Mutational analysis of a nanobody designed against a plasmid stabilisation system protein

The target was a plasmid stabilisation system protein from Neisseriaceae, or possibly one domain of it: MYKIQFDPFYELELEQILISIITDYTMDYAQKIVQQLDQTIVQLQTFPKMYAVYADVPLYRKFTVAQKYTVFYTVDDEEQVITIVHIFPSMRDLPSLLN

The starting design was a nanobody (VHH): QVQLVESGGALVQPGGSLRLSCAASGFTGRIFAMRWYRQAPGKEREWVAAIYGSIGLPTYEDSVKGRFTISRDDARNTVYLQMNSLKPEDTAVYYCAATGPSDDDDDPDPYGRLHWGQGTQVTVSS

Backbone model:
Amino acid sequence: MYKIQFDPFYELELEQILISIITDYTMDYAQKIVQQLDQTIVQLQTFPKMYAVYADVPLYRKFTVAQKYTVFYTVDDEEQVITIVHIFPSMRDLPSLLN
Amino acid sequence: QVQLVESGGALVQPGGSLRLSCAASGFTGRIFAMRWYRQAPGKEREWVAAIYGSIGLPTYEDSVKGRFTISRDDARNTVYLQMNSLKPEDTAVYYCAATGPSDDDDDPDPYGRLHWGQGTQVTVSS
């Protein structure tokens, strides 16, 4: 089972997203986003490559939660570590945000 | 070295209450997230509840919503799970997990690993 680690960028980005959701929408919606994130991340420990490689930045893989937020992660097979790197609102031009 | 120590697991009757604690040490700053998972015999480990970010956003799995309350004491780096109206299906080993900044011997800054405690047994039986 792979170990999970979180890039500081992801943690900061997630907190900013959660604050925005609570401010502009509801606490219930923020809770659902976190629930989906945690459930998906736990699945990655067993199936680290279950989501497709992101074609524009192939070292990244991605999944989407609530059809609105895209999470990028990497898999290191040698160390058996998954790194959760970024979370962004889903956008047309994600490659510019990753460069 | 990061350590998480759970306590408070016990045998209780259905409808009873328990409060679990998880004390964290070895983090160099505020813990970004603290989580509870549980594992029943013969089942996969499942997420139960989490508390996120500086705002302390609590989140819950649907089957425990309204019965369980997660809270934290940032001064003591401790998270609590108050479990009320306990049911036999809540029987499991409960694990605390956390992420946050730490002094890692190799690279202390760029990554927060998800750390796990040893677990505490909760048994709900008449």

The site examined comprised an N-terminal strand of the target (K3 to F6), the nearby residues M1, D7, V81 and T83, and helical surfaces from P8 to I22 and from M27 to T46. Numbering is sequential along each chain and follows no antibody scheme. All structures and binding outcomes were computed, not measured. Each variant was made from the best design so far, the incumbent, and compared with it. Mutations always refer to the binder.

(1) P58L+T99Y placed a leucine in CDR2 and a tyrosine in CDR3. The starting design could not be positioned reliably on the target, so the contacts of the original residues were unknown. With these mutations, the binder was predicted to hold the target more loosely. The variant also lacked a dependable pose, leaving no structural explanation, and the starting design remained the incumbent.

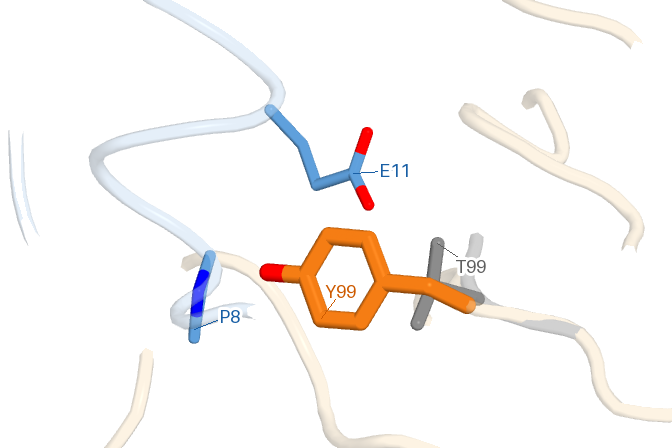
T99Y near target P8 and E11, with the old binder laid onto the new pose; in close-ups the old side chain is gray, the new one orange and target residues blue. In every panel, a dashed line is a polar contact in that particular model; the text goes by what most predictions agree on, which may be fewer bonds.

(2) G112Y put an aromatic side chain on a CDR3 glycine whose contacts were likewise unknown. One would expect this variant to bind far more tightly than the starting design, and it became the incumbent. The model now showed a defined complex, in which Y112 formed a backbone-to-backbone hydrogen bond with target F6 and lay against target P8 and E11. Tyrosine offers a flat face to a proline ring and is less flexible than glycine, so it probably helped to hold CDR3 alongside the target strand.

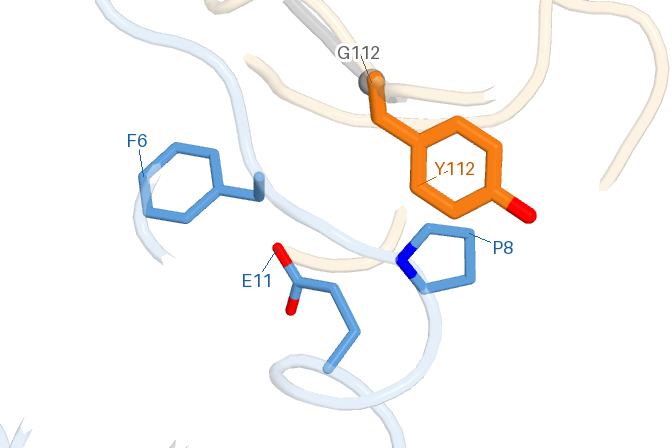
G112Y with target F6, P8 and E11.

(3) Y112G+R113Y removed that ring from target P8 and E11 and replaced the adjacent arginine, which rested against the similarly charged target K3. In a word, the prediction was worse. G112 kept the backbone bond to target F6, Y113 contacted target K3 and hydrogen-bonded to target Q5, and binder Y111 now met target P8. These gains apparently failed to make up for the missing ring at 112, although the two mutations were not separated here.

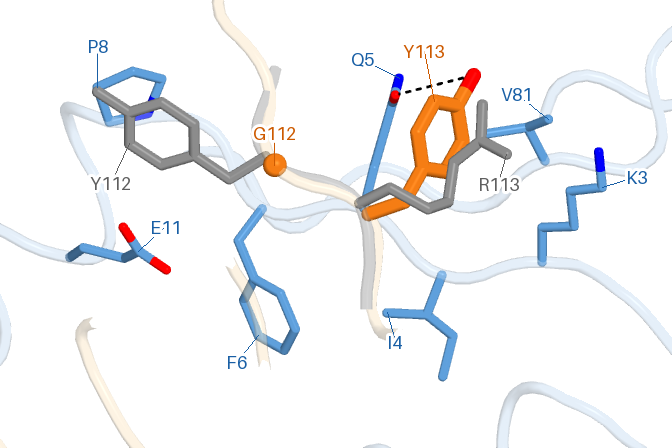
Y112G+R113Y with target K3 to F6, P8 and E11.

(4) L114Y altered a CDR3 leucine that touched target I4 and shared a backbone hydrogen bond with it. This mutation was predicted to loosen binding greatly. The tyrosine reached both I4 and F6 of the target, but the backbone bond disappeared, as did the contact between binder R113 and target K3. The rigid ring may have been too bulky to fit without pushing the two backbones apart.

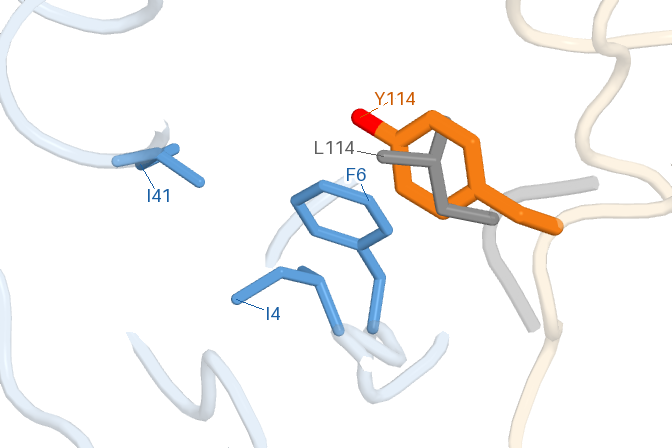
L114Y with target I4, F6 and I41.

(5) L114M exchanged the same leucine, still paired with target I4 in the incumbent, for methionine. The variant would be expected to bind more tightly, and it was carried forward. M114 preserved the backbone bond while contacting both I4 and F6 of the target. A flexible, unbranched side chain presumably settled onto this hydrophobic patch without straining the backbone pairing.

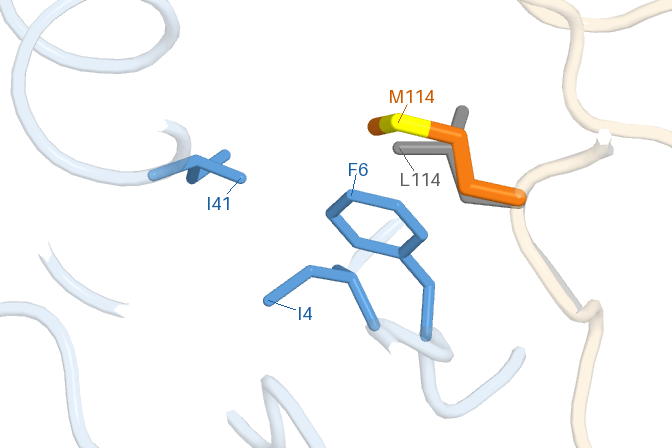
L114M with target I4, F6 and I41.

(6) Y112V substituted valine for the tyrosine that, in the new incumbent, bonded to the backbone of target F6 and leaned on target P8. Put briefly, predicted binding was worse. Valine retained the hydrogen bond but lost the contact with target P8, which suggested that hydrophobic character was insufficient here without the reach of a larger side chain.

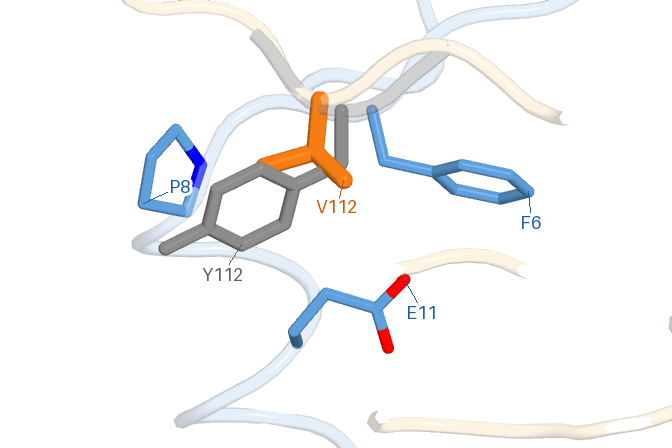
Y112V with target F6, P8 and E11.

(7) P110A changed a CDR3 proline that only grazed target P8. With alanine there, the binder was predicted to bind much like the incumbent, which was retained. A110 was equally marginal to the interface. New contacts appeared between binder F32 and target L14 and between the backbone of binder Y60 and target Q35, without evident benefit. The rigidity of the proline therefore seemed dispensable.

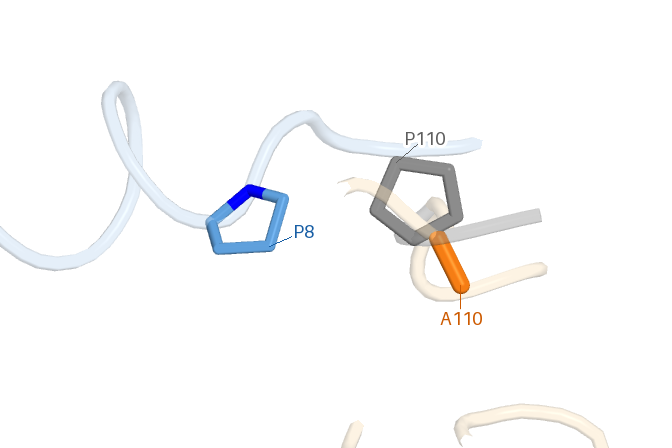
P110A with target P8.

(8) I55E introduced a negative charge at a CDR2 isoleucine in slight contact with target I19 and I22. One would expect weaker binding from this variant than from the incumbent. The glutamate found no stable partner, although binder F32 gained contacts with target L14 and E15. A carboxylate was probably a poor neighbour for this hydrophobic stretch of helix, even at the rim of the interface.

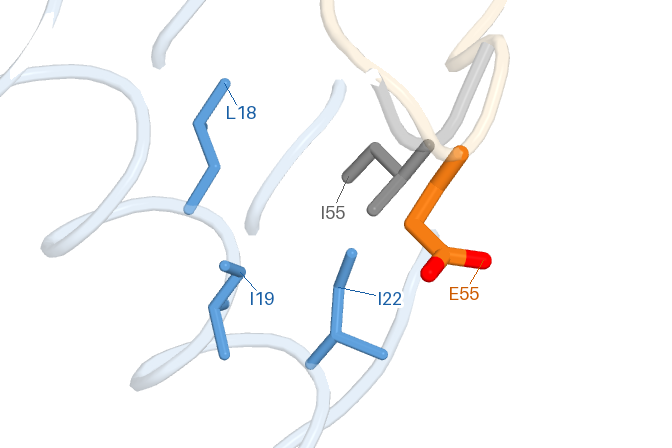
I55E with target L18, I19 and I22.

(9) F32N+Y52I replaced two aromatic residues. F32 in CDR1 had rested on target E11, while Y52 in CDR2 had hydrogen-bonded to that glutamate and contacted target L14 and L18. The predicted outcome was, in a word, better, and both mutations entered the incumbent. N32 merely brushed target E11, I52 sat against target L18 and V34, and binder L57 lost its contact with target L18. A compact aliphatic residue may have fitted better between the helical surfaces, but neither mutation was tested alone, so the credit belonged to the pair.

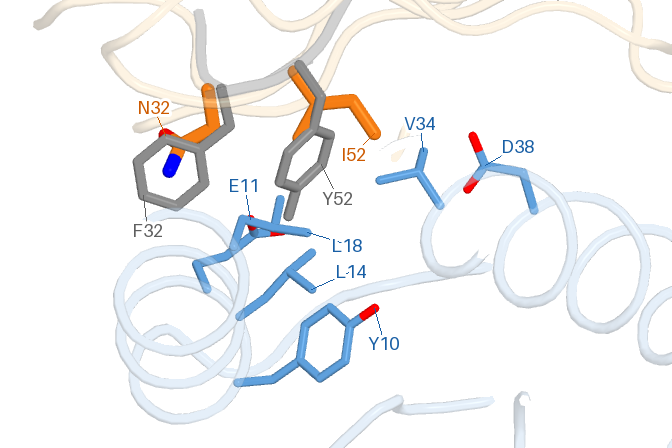
F32N+Y52I with target residues including E11, L14, L18 and V34.

(10) T99I replaced a CDR3 threonine that lay against target F6. On this binder, the mutation was predicted to give far looser binding, and the complex could no longer be modelled reliably. No new contacts could therefore be assigned. Isoleucine is larger and lacks the hydroxyl, so the position may have required a small or polar residue, a reading compatible with the earlier variant containing T99Y.

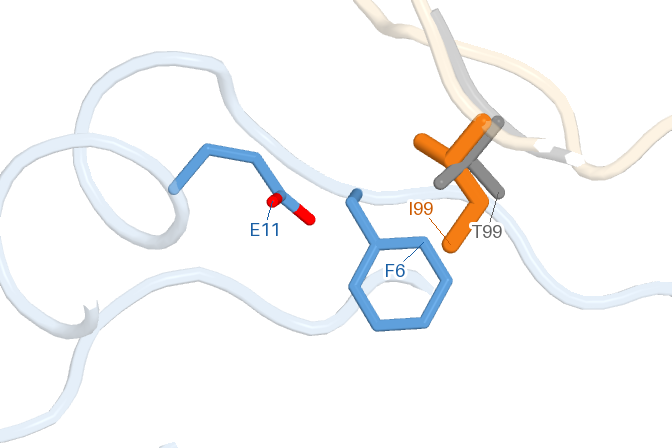
T99I with target F6 and E11.

(11) Y112A+M114F changed both residues that paired with the backbone of the target strand. Their side chains had covered target P8 and E11, and target I4 and F6, respectively. The variant would be expected to bind far more weakly, and it yielded no trustworthy pose. It plausibly combined two liabilities seen earlier, a small residue at 112 and an aromatic one at 114, though their shares could not be determined.

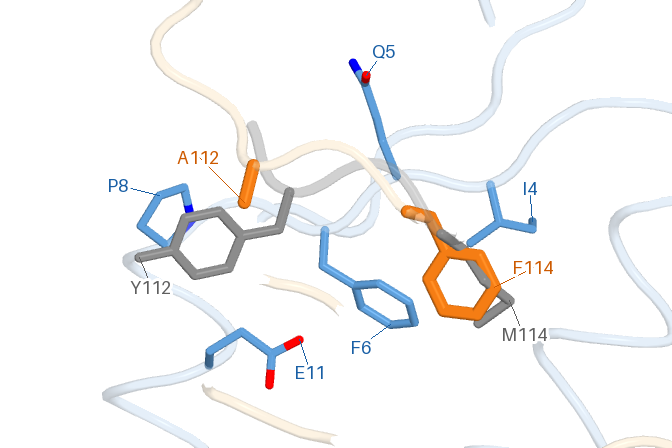
Y112A+M114F with target I4, Q5, F6, P8 and E11.

(12) R35Y+D109G replaced a CDR1 arginine that formed a salt bridge with target D38, together with a CDR3 aspartate that scarcely reached target Q5. In short, the prediction was far worse. The binder adopted a different pose, with Y35 against target M27 and G109 just touching target F6. Loss of the salt bridge was the likelier cause, since tyrosine cannot supply the complementary charge, but a more flexible CDR3 could also have contributed.

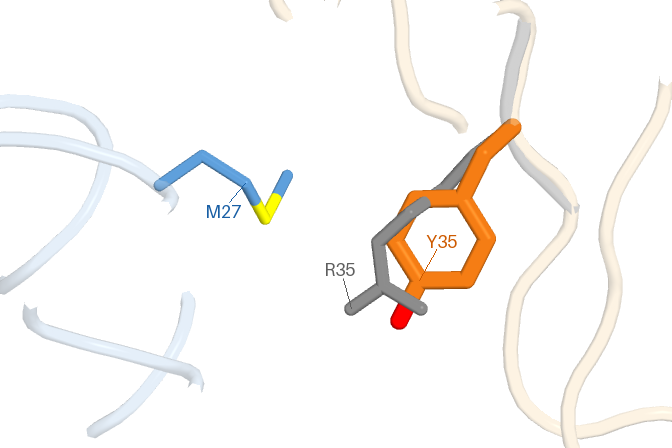
R35Y with target M27, the old binder laid onto the new pose.

(13) Y112F+M114L removed the hydroxyl from the ring lying on target P8 and E11, and restored leucine in place of the methionine on target I4 and F6. This pair was predicted to bind much more loosely. Both positions nevertheless kept their backbone bonds and packing partners. Elsewhere, binder D62 lost its hydrogen bond to target Q35, binder K65 gained a salt bridge with target D28, and binder W116 met target V42. The contacts did not explain so large a decline. Leucine had already ranked below methionine, apparently for reasons beyond simply reaching target F6, and the hydroxyl may also have mattered.

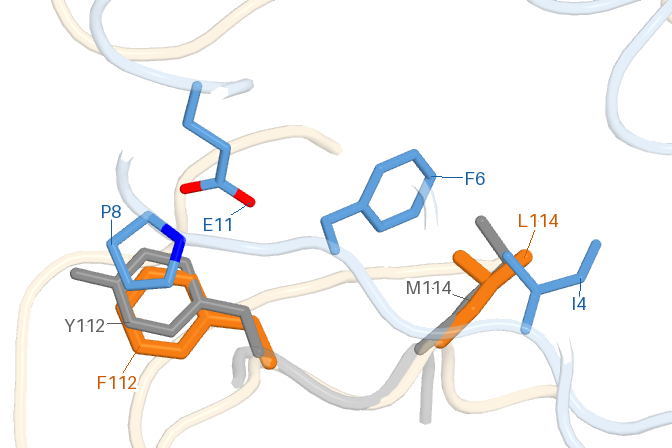
Y112F+M114L with target I4, F6, P8 and E11.

(14) G53L+S54D altered two CDR2 residues facing target E15, which the glycine skimmed and the serine held through backbone and side-chain hydrogen bonds. One would expect this variant to bind far more weakly than the incumbent. L53 made no lasting contact, while D54 lost both bonds and brought its negative charge close to the glutamate. Binder I55 and L57 gained hydrophobic contacts around target L18, but binder R113 lost its hydrogen bond to target Q5. Exchanging hydrogen bonds for repulsion was a plausible cause, although the loss of glycine could also have distorted the loop.

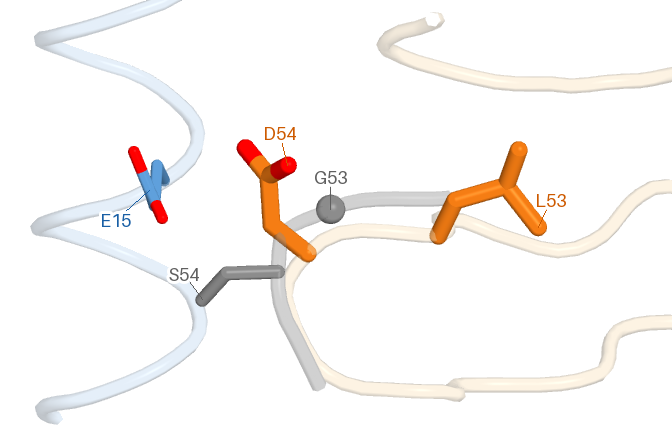
G53L+S54D with target E15.

(15) T59I enlarged a CDR2 threonine seated against target Q31 and V34. The computed verdict was much worse. Isoleucine kept both partners, but binder W47 lost contact with target Q39, and binder L57 with target A30 and Q31. New hydrogen bonds from binder N32 to target E11 and from binder Y37 to the backbone of target D38 evidently did not compensate. The added bulk may have shifted the binder on the helix.

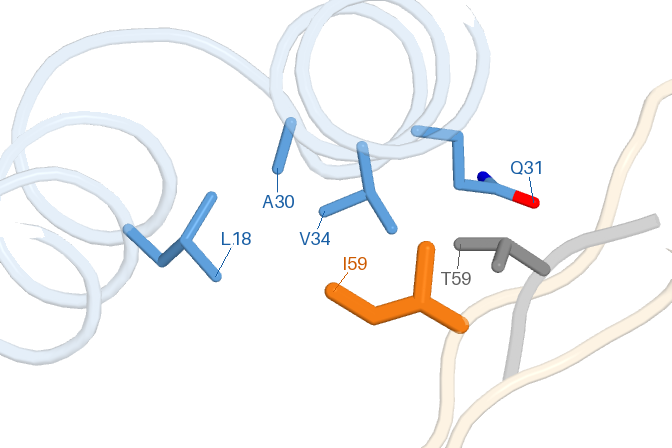
T59I with target L18, A30, Q31 and V34.

(16) P110R placed a long, positively charged side chain at the proline on the fringe of target P8. With this mutation, predicted binding was about the same, and the incumbent stood. Arginine, like alanine before it, hardly engaged the target, suggesting that this side chain contributed little to the interface.

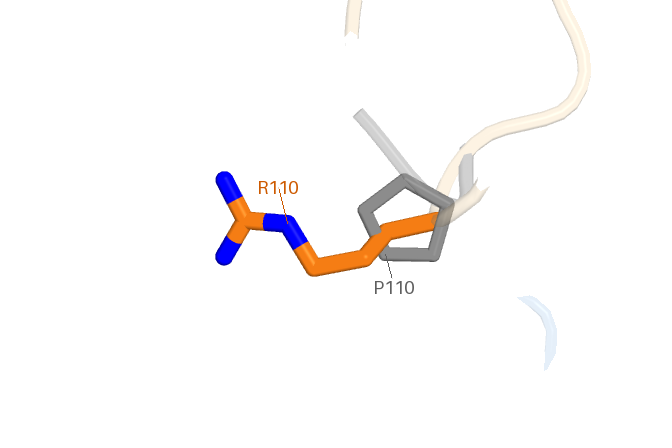
P110R, with no target residue close enough to be drawn.

The best design overall was variant 9, which carried F32N+Y52I+G112Y+L114M relative to the start. It had a confidently modelled interface and was predicted to bind far more tightly than the starting design.

Its sequence was: QVQLVESGGALVQPGGSLRLSCAASGFTGRINAMRWYRQAPGKEREWVAAIIGSIGLPTYEDSVKGRFTISRDDARNTVYLQMNSLKPEDTAVYYCAATGPSDDDDDPDPYYRMHWGQGTQVTVSS

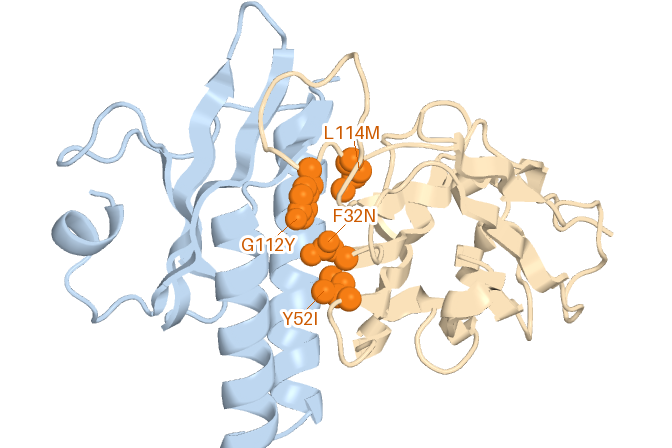
The final complex, with the target pale blue, the binder pale orange and the side chains that differ from the start as orange spheres.

Taken together, the predictions favoured a binder whose CDR3 paired with the target strand through backbone bonds from positions 112 and 114. Tyrosine was preferred at 112, covering target P8 and E11, and flexible methionine at 114, covering target I4 and F6. Binder Y111 and R113 extended this contact, and threonine was preferred at 99, beside target F6.

On the helices, the favoured design placed a positive R35 opposite target D38, a hydrogen-bonding S54 at target E15, and a small T59 against target Q31 and V34. Aliphatic I52, introduced together with N32, lay on target L18 and V34. The evidence for positions 32, 35, 52 and 54 came only from paired mutations. Binder L57 and P58 and the framework residues Y37, E44, R45, W47 and D62 completed the modelled interface but were not tested individually.

The predictions disfavoured small residues at binder position 112, aromatic rings at 114, isoleucine at 59 or 99, and variants that removed the charge at 35 or placed an acid at 54 or 55. Position 110 tolerated both replacements tried. Additional contacts alone did not ensure better predicted binding, particularly when existing hydrogen bonds or packing were lost in exchange.